Designing a minibinder against orotate phosphoribosyltransferase

Target, orotate phosphoribosyltransferase from an unclassified Mesorhizobium (possibly one domain): MKPTMMVARGAQLAALEFLKIVEQTKAEYVGGLEMGAVPVIGSMAAVSSVMNKPINTIFVRKAPKAHGTRDVIEGLGPKEDLKGKVVLIVDDVATSGKSILKAIEEVRHVGGIVRDAACLVDRNEGATALLAQHGVALHSVLHASEFVERH

Starting binder, 75 residues: MFFNLSRSERREALKEFLEFVLEFRKIHKESKKKGGSDDEELIKAYVKLYRLIMMAAKFAAEEIKDSDDDDDDDQ

Predicted starting complex, target first:
């Protein structure tokens, strides 16, 4: 692994960029996809608390557990629900956007409002177009073109 | 506020974080294939994540403190 300070600076920078998107989109909740979003959501939660603007976080499972009917969305407290709440969906890498779209559909199914999604990297493999067809704007901190300029 | 970092340095820091995130996901996926208990590599990955998050929060606190000191026009 690379030196801890550079990675931590990157985590802080990423968290700040995602928190700008939270502000711009007026998101009340941030929903991360397991497990790629765990370091992202953790960094966002910690940085937002230091900023005295703590965010509400949830995780969206890719598949329900074998028992229980409510198991796709994790992190809600007792008597807490997403009905009428604005939710930003976050992932680490957006490729086709199919898993992000599934998470959007799960949140919408329980009455949440999803207009935006965000990722660290958009690989330009169709996610933006797919999500736009479902009324969702995809934001990215980095685009794949910023990584693939090896010649 | 990262006024000490060039655009290139910001990009490199973000790239380093992305590589950590991808490695974290890979370690977790491999642990699931093994049945998951007592995976030393997974435990090490969570310890690194904890330390990473604590340091990122510390950097954020330092940036906020610097920003507040610049904004002291009181009436």
């Amino acid at each position: 692994m690379k030196p801890t300070m550079m990675v931590a600076r990157g985590a802080q920078l990423a968290a700040l960029e995602f928190l700008k998107i939270v502000e711009q989109t007026k998101a009340e909740y941030v929903g991360g996809l397991e497990m790629g979003a765990v370091p992202v959501i953790g960094s966002m939660a910690a940085v937002s608390s230091v900023m005295n603007k703590p965010i509400n976080t949830i995780f969206v499972r890719k598949a329900p557990k074998a028992h229980g009917t409510r198991d796709v969305i994790e992190g809600l407290g007792p008597k807490e629900d997403l009905k009428g709440k604005v939710v930003l969906i976050v992932d680490d890498v957006a490729t086709s956007g199919k898993s992000i779209l599934k998470a959007i559909e799960e949140v919408r199914h329980v009455g949440g409002i999803v207009r935006d999604a965000a990722c660290l990297v958009d690989r330009n493999e169709g996610a933006t177009a797919l999500l736009a067809q479902h009324g969702v704007a995809l934001h990215s901190v980095l685009h794949a073109s910023e990584f693939v300029e090896r010649h | 506020m990262f006024f000490n970092l060039s655009r290139s340095e910001r990009r490199e820091a973000l790239k380093e974080f992305l590589e950590f995130v991808l490695e974290f996901r890979k370690i977790h996926k491999e642990s699931k294939k093994k049945g998951g208990s007592d995976d030393e590599e997974l435990i090490k990955a969570y310890v690194k994540l904890y330390r990473l998050i604590m340091m990122a929060a510390k950097f954020a606190a330092e940036e906020i403190k610097d920003s507040d000191d610049d904004d002291d026009d009181d009436q």

The binder's two helices lie against the target helix bearing Arg9 and Leu13, the stretch from Met35 to Met51, and loops around Asp92, Leu120 and Phe147. All structures and binding effects here are predicted by computer; none is measured. Each trial changes binder residues in the template, the best design so far, and the contact partners named belong to the target.

1. What does Leu5Ala/Leu22Ser/Ile53Tyr/Ala60Gly do to the starting design? Leu5, Ile53 and Ala60 rest on target Arg9, Gly42 and Val47 respectively; Leu22 grazes Asp92 and Val93. Result: a large predicted loss. Tyr53 hydrogen-bonds to the target's Val38 backbone, but Ala5 and Ser22 hold no contact. Trimming three side chains probably costs packing, and glycine may weaken the second helix.

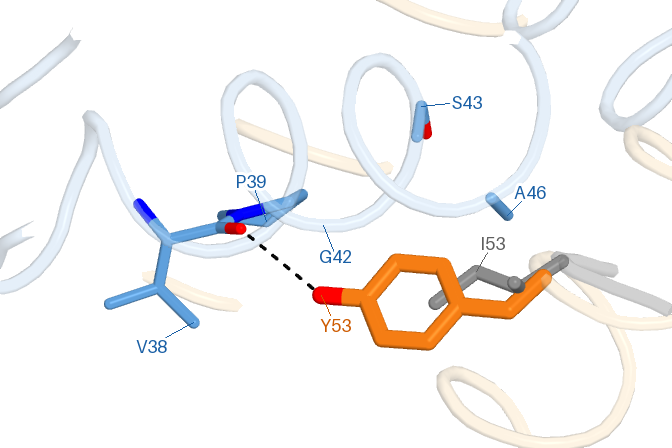
Ile53Tyr near target Val38, Pro39 and Gly42, with the old side chain gray, the new one orange and target residues blue. These views use one predicted model apiece and draw its polar contacts as dashes; some don't hold up in repeat predictions, and the text doesn't count them.

2. How does Leu14Ser/Lys15Tyr/Glu19Met/His28Val fare? Leu14 sits among target Leu13, Ala14, Val141 and Leu142. Lys15 meets Phe147, His28 meets Met35, and Glu19 skims Lys2. Result: predicted affinity decreases sharply. Tyr15 and Val28 keep their partners, while Ser14 retains only Leu142, suggesting that serine leaves a hydrophobic patch underfilled.

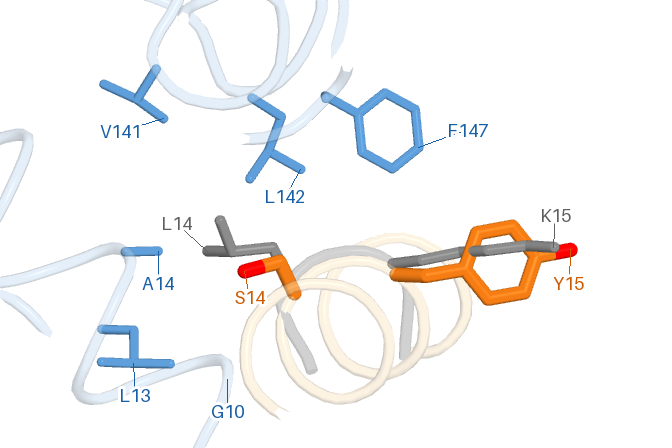
Leu14Ser/Lys15Tyr with target Leu13, Ala14, Val141, Leu142 and Phe147.

3. What follows from Met1Ser/Arg10Lys/Glu63Asp? Met1 has no stable partner, Arg10 lies on target Leu13, and Glu63 forms a salt bridge with Arg9. Result: it outperforms the template in silico, and all three changes carry forward. Lys10 keeps Leu13 and Ser1 brushes Arg9. Asp63 keeps the bridge and adds a hydrogen bond to target Gln12; the shorter acid may fit better, though it is not tested alone.

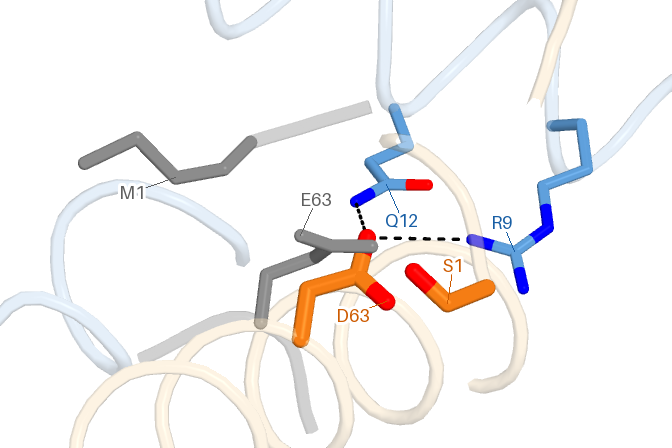
Glu63Asp/Met1Ser with target Arg9 and Gln12.

4. What about Phe20Tyr/Ile53Thr/Ala57Glu? The old residues touch target Val7, Gly42 and Ala46, in that order. Result: the design underperforms badly in silico. Tyr20 adds Pro39, Thr53 hardly reaches Gly42, and Glu57 meets Val50 instead of Ala46. Polar groups may be poorly compensated on this nonpolar surface.

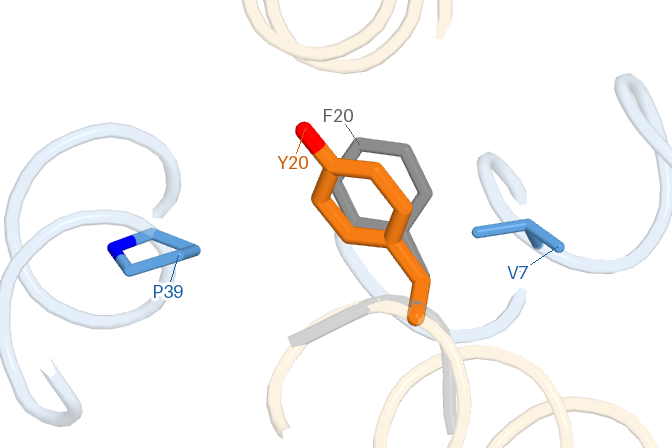
Phe20Tyr with target Val7 and Pro39.

5. What is the effect of Arg11Tyr/Leu14Phe/Glu16Asp? Arg11 hydrogen-bonds to the target's Phe147 backbone, Leu14 contacts Leu13, Ala14, Val141 and Phe147, and Glu16 lies along Met6 and Val7. Result: a predicted loss. Asp16 gains a salt bridge to target Lys2 and Phe14 stays on the hydrophobic patch, but Tyr11 lacks the hydrogen bond. That missing bond or the bulkier ring at 14 could be responsible.

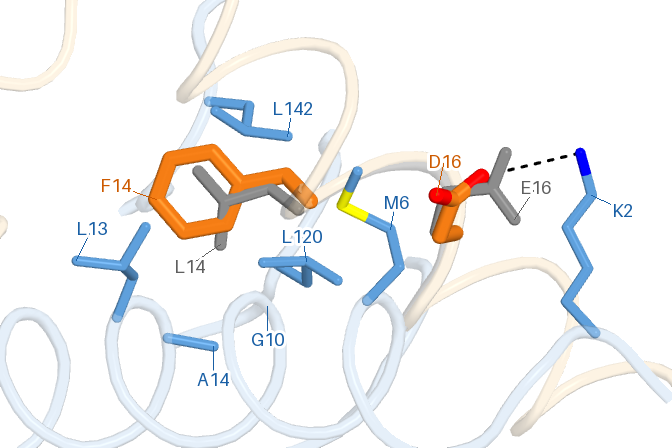
Leu14Phe/Glu16Asp with target Lys2, Met6, Leu13, Ala14 and Leu142.

6. How does Ala13Gly/Asp63Met/Ile64Val compare? Ala13 contacts target Met6 and Arg9, Asp63 bonds with Arg9 and Gln12, and Ile64 covers Val50 and Met51. Result: predicted affinity falls steeply. Met63 reaches target Leu16 and Met51, Val64 keeps only Met51, and Gly13 has only faint contacts. The new packing apparently cannot replace the lost polar bonds and side-chain bulk.

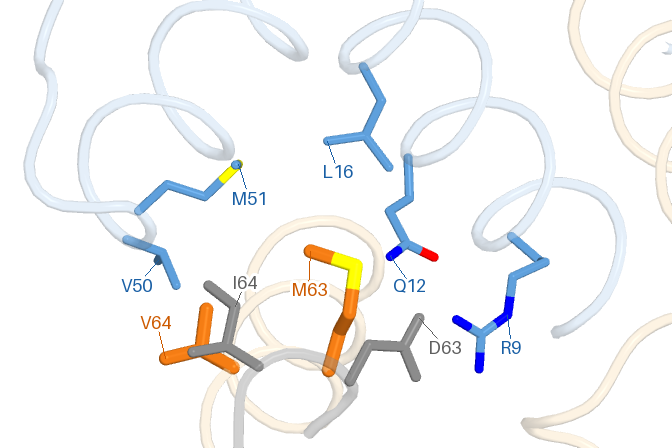
Asp63Met/Ile64Val with target Arg9, Gln12, Leu16, Val50 and Met51.

7. What happens with Glu16Asp/Ala56Tyr/Asp63Asn? Glu16 lies on target Met6 and Val7, Ala56 sits against Ala11 and Gln12, and Asp63 engages Arg9 and Gln12. Result: a heavy predicted loss. The binder cannot be placed reliably, so its new contacts are unknown. Tyrosine may be too large for alanine's space, and asparagine cannot form a salt bridge.

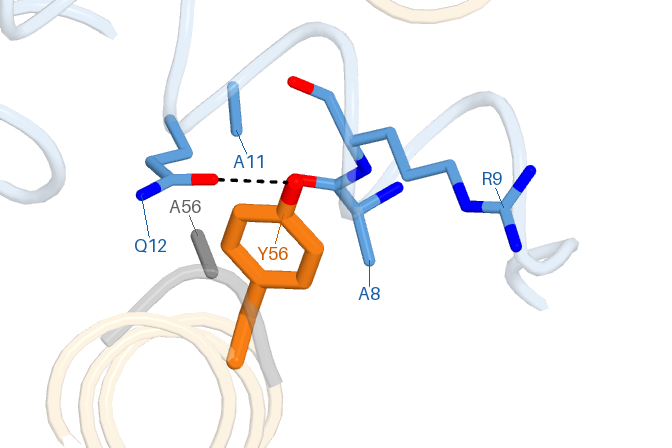
Ala56Tyr with target Ala8, Arg9, Ala11 and Gln12.

8. Where does Arg11Val/Leu14Asn/Val21Leu lead? Arg11 bonds to the target's Phe147 backbone, Leu14 occupies the patch around Leu13 and Val141, and Val21 meets Gly36, Pro39 and Asp92. Result: it underperforms by a wide margin in silico. Val11 loses the bond, Leu21 loses Gly36, and Asn14 touches only Leu142. Binder Phe17 also loses target Val40 and Leu120, so a polar residue at 14 may loosen neighboring packing.

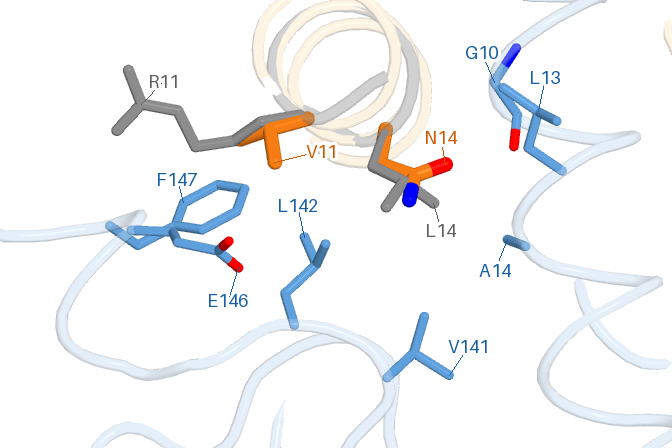
Leu14Asn/Arg11Val with target Leu13, Val141, Leu142 and Phe147.

9. What does Ala13Met/Phe59Met/Asp63Tyr bring? Ala13 touches target Met6 and Arg9, Phe59 covers Ala8 and Arg9, and Asp63 pairs with Arg9 and Gln12. Result: predicted affinity decreases. Both methionines keep the old partners and add another, while Tyr63 merely grazes Gln12. Losing the acid is a plausible cause.

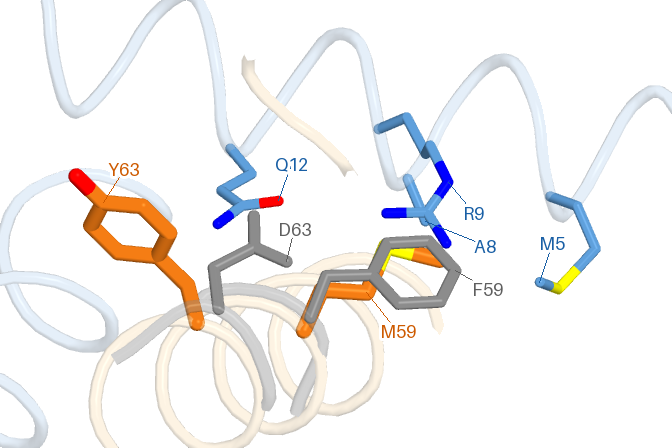
Phe59Met/Asp63Tyr with target Met5, Ala8, Arg9 and Gln12.

10. How does Phe2Leu/Lys10Arg/Phe17Leu/Arg25His perform? Phe2 contacts target Arg9 and Leu13, Lys10 meets Leu13, and Arg25 forms salt bridges with Asp91 and Asp92. Phe17 nestles among Gly10, Ala11, Ala14, Pro39, Val40 and Leu120. Result: a large predicted loss. Leu17 no longer reaches Ala14, Pro39 or Val40, and His25 offers just a hydrogen bond to Asp92. An underfilled pocket and lost charge pairing probably both matter.

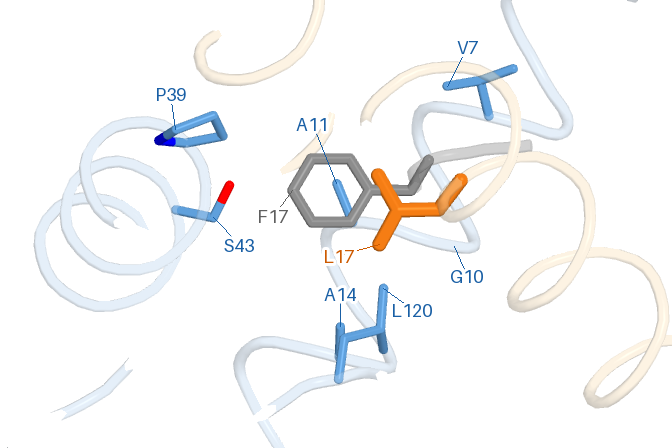
Phe17Leu with target Gly10, Ala11, Ala14, Pro39 and Leu120.

11. What comes of Leu49Phe/Ala56Ser/Phe59Tyr? Leu49 rests on target Pro39, Ala56 on Ala11 and Gln12, and Phe59 on Ala8 and Arg9. Result: predicted affinity drops greatly. Phe49 adds Val38 and Tyr59 adds Met5, while Ser56 loses Ala11 and binder Arg25 loses its bridge to target Asp91. Burying hydroxyls may be costly, but the contacts do not clearly explain so large a drop.

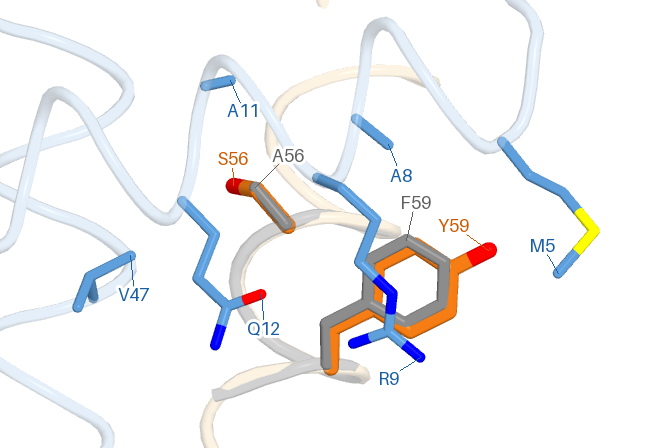
Phe59Tyr/Ala56Ser with target Met5, Ala8, Arg9, Ala11 and Gln12.

12. What about Ser8Ile/Phe59Val/Ala61Pro? Ser8 has no lasting contact, Phe59 covers target Ala8 and Arg9, and Ala61 skims Val50. Result: the design underperforms severely in silico. Val59 only brushes Gln12, and binder Asp63 loses both polar bonds. Proline may distort the second helix, compounding the removal of the ring.

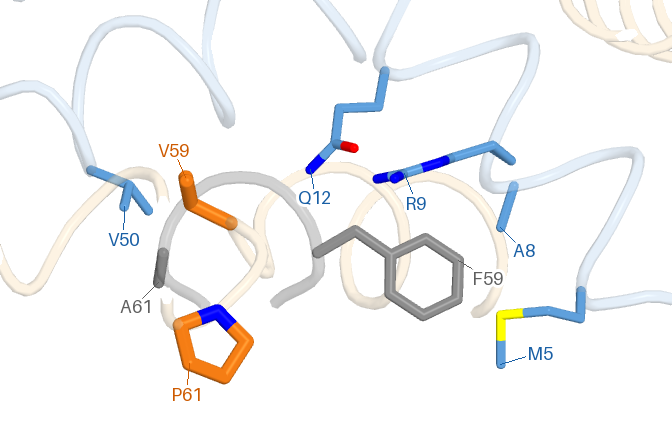
Phe59Val/Ala61Pro with target Ala8, Arg9, Gln12 and Val50.

13. What does Ser1Tyr/Phe2Tyr/Leu52Trp do? Ser1 brushes target Arg9, Phe2 contacts Arg9 and Leu13, and Leu52 lies on Val7, Ala8 and Ala11. Result: a predicted loss. Tyr2 gives up Leu13, and Trp52 trades Ala11 for Thr4. Tryptophan may fit these small target residues less snugly than leucine.

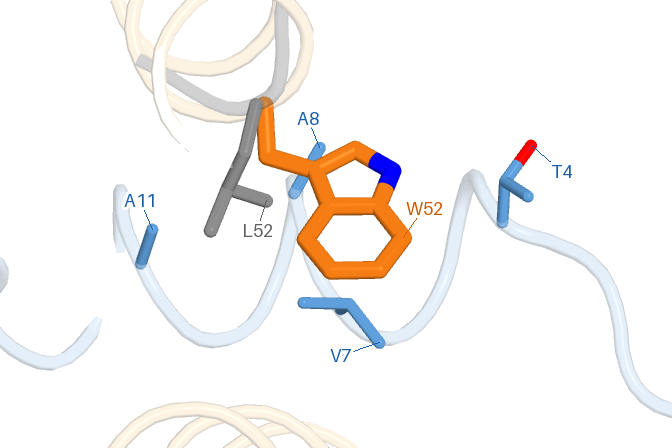
Leu52Trp with target Thr4, Val7, Ala8 and Ala11.

14. How does Ser1Gly/Glu9Lys/Lys10Ile/Leu14Gln fare? Ser1 and Glu9 graze target Arg9 and Met6 respectively, Lys10 meets Leu13, and Leu14 spans Leu13, Ala14, Val141 and Phe147. Result: predicted affinity decreases sharply. The binder shifts position, Gln14 keeps only Leu13, and the other three hold no contact. As with serine and asparagine, a polar side chain at 14 seems a poor anchor.

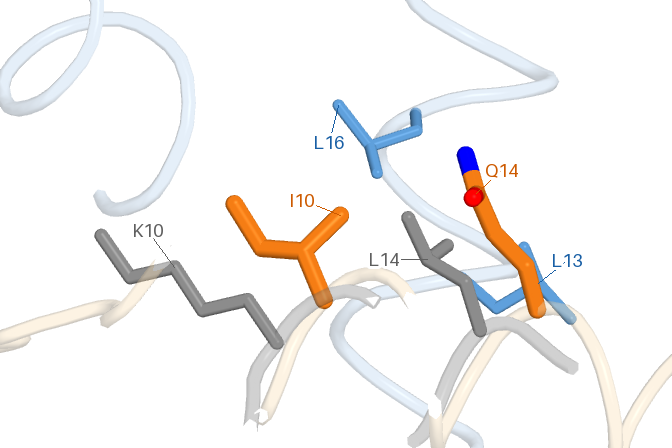
Leu14Gln/Lys10Ile with target Leu13 and Leu16, the old binder overlaid on the new pose.

15. What follows from Leu22Asn/Ala57Trp/Phe59Gln? Leu22 skims target Asp92 and Val93, Ala57 touches Ala46, and Phe59 covers Ala8 and Arg9. Result: a large predicted loss. Asn22 has no partner, Trp57 adds Val50, and Gln59 hydrogen-bonds to Arg9 but leaves Ala8. Binder Ala56 loses target Ala11, hinting that tryptophan pushes the helix outward.

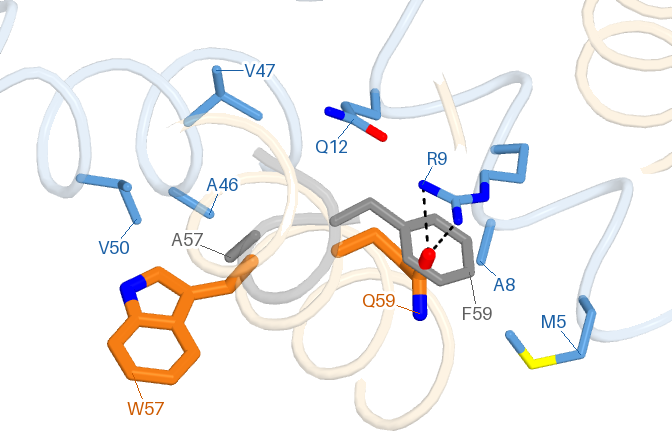
Phe59Gln/Ala57Trp with target Ala8, Arg9, Gln12, Ala46 and Val50.

16. What is the effect of Arg11Tyr/Glu12Ala/Asp63Ile? Arg11 bonds to the target's Phe147 backbone, Glu12 grazes Met6, and Asp63 holds Arg9 and Gln12. Result: it underperforms markedly in silico. Tyr11 hydrogen-bonds to the Glu146 backbone and Ala12 still grazes Met6. Ile63 forms neither of aspartate's bonds, the likeliest cost.

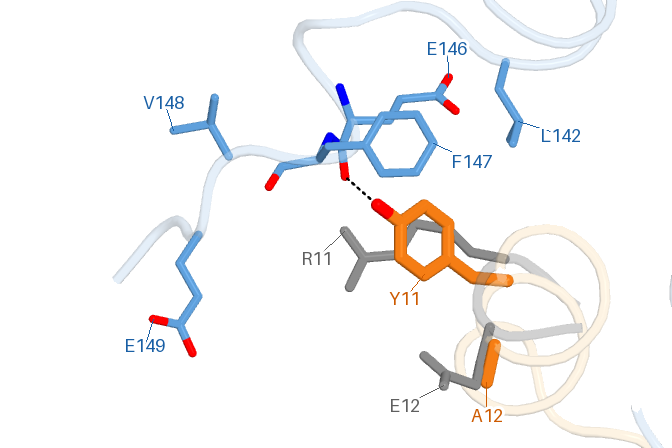
Arg11Tyr/Glu12Ala with target Leu142, Glu146 and Phe147.

17. How does Ser1Gln/Glu16Tyr/Leu49Ala/Ala57Ser compare? Ser1 brushes target Arg9, Glu16 lies on Met6 and Val7, Leu49 meets Pro39, and Ala57 meets Ala46. Result: predicted affinity is essentially unchanged, and the template stays. Tyr16 adds Pro3, Ser57 keeps Ala46, and Ala49 scarcely reaches Pro39. These positions may tolerate such changes, or their effects may cancel.

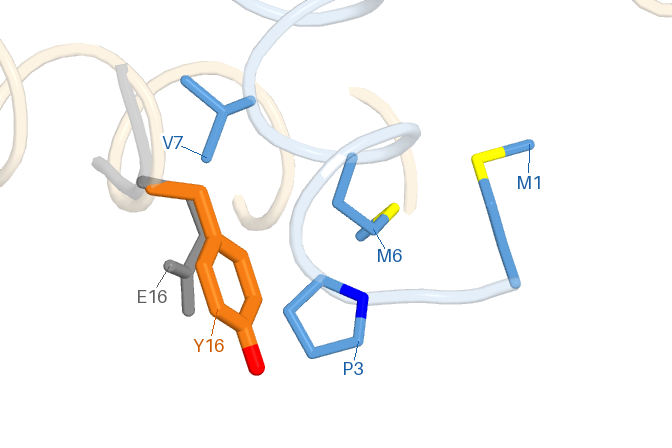
Glu16Tyr with target Pro3, Met6 and Val7.

18. What happens with Ser1Gln/Phe2Val/Lys10Ile/Phe59Gln? Ser1 brushes target Arg9, Phe2 contacts Arg9 and Leu13, Lys10 meets Leu13, and Phe59 covers Ala8 and Arg9. Result: a predicted loss. Ile10 keeps Leu13, but Gln1 and Val2 lack partners and Gln59 retains only Arg9. Thinner packing against this target helix is the probable reason.

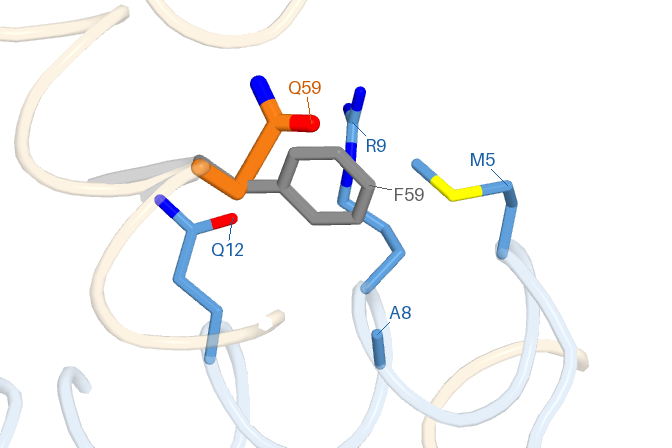
Phe59Gln with target Met5, Ala8, Arg9 and Gln12.

19. What does Phe2Gln/Glu19Tyr/His28Met/Lys29Glu bring? Phe2 contacts target Arg9 and Leu13, His28 meets Met35, and Glu19 and Lys29 have no stable partners. Result: predicted affinity increases, and all four changes carry forward. Gln2 keeps Leu13, Met28 keeps Met35, and Glu29 grazes target Lys62. Tyr19 lies against Val148 and Arg150 and hydrogen-bonds to the Val148 backbone, while binder Arg11 gains a salt bridge to target Glu146. This wider grip may explain the gain, though no change is isolated.

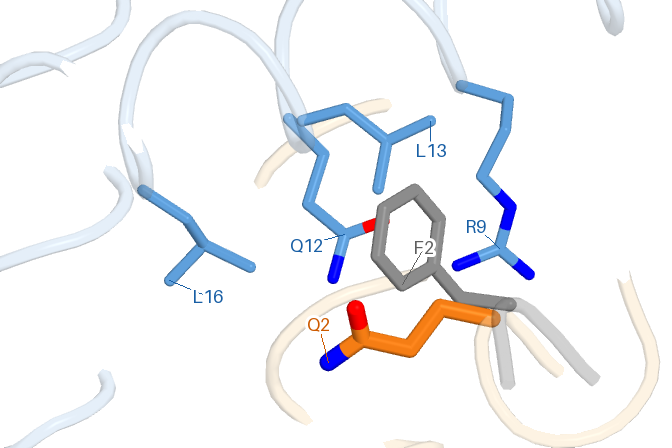
Phe2Gln with target Arg9, Gln12, Leu13 and Leu16.

The best design combines the changes of trials 3 and 19. It outperforms the start in silico and has a confidently predicted interface.

Final binder: SQFNLSRSEKREALKEFLYFVLEFRKIMEESKKKGGSDDEELIKAYVKLYRLIMMAAKFAAEDIKDSDDDDDDDQ

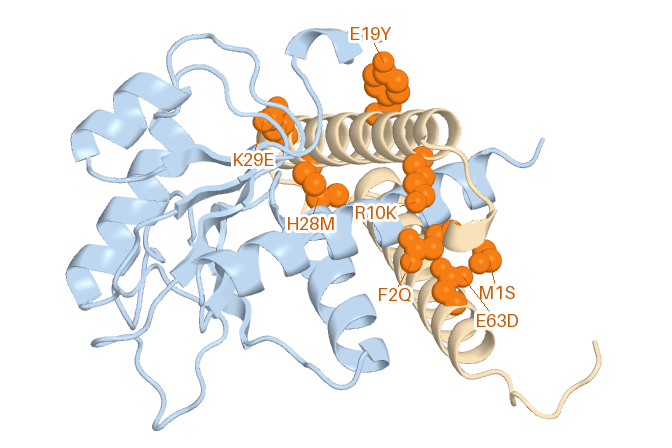
The final complex, target pale blue and binder pale orange, with side chains that differ from the start as orange spheres.

Because changes come in groups, preferences at single positions remain inferences. The predictions favor a hydrophobic center: binder Leu14 against target Leu13, Ala14, Val141 and Leu142, and binder Phe17 in the pocket reaching from Gly10 to Pro39 and Leu120. On the binder's second helix, they favor Leu52, Ile53 and Phe59 for packing, with small side chains at 56 and 57.

Around that center, they favor complementary charges: an acid at binder 63 for target Arg9, with aspartate also reaching Gln12, and binder Arg25 for target Asp91 and Asp92. Binder Arg11 and Tyr19 appear to suit the target segment from Val141 to Arg150. The predictions argue against polar residues at binder 14, a smaller side chain at 17, uncharged residues at 63, bulk at 56 or 57, replacing Phe59, and glycine or proline within the helices.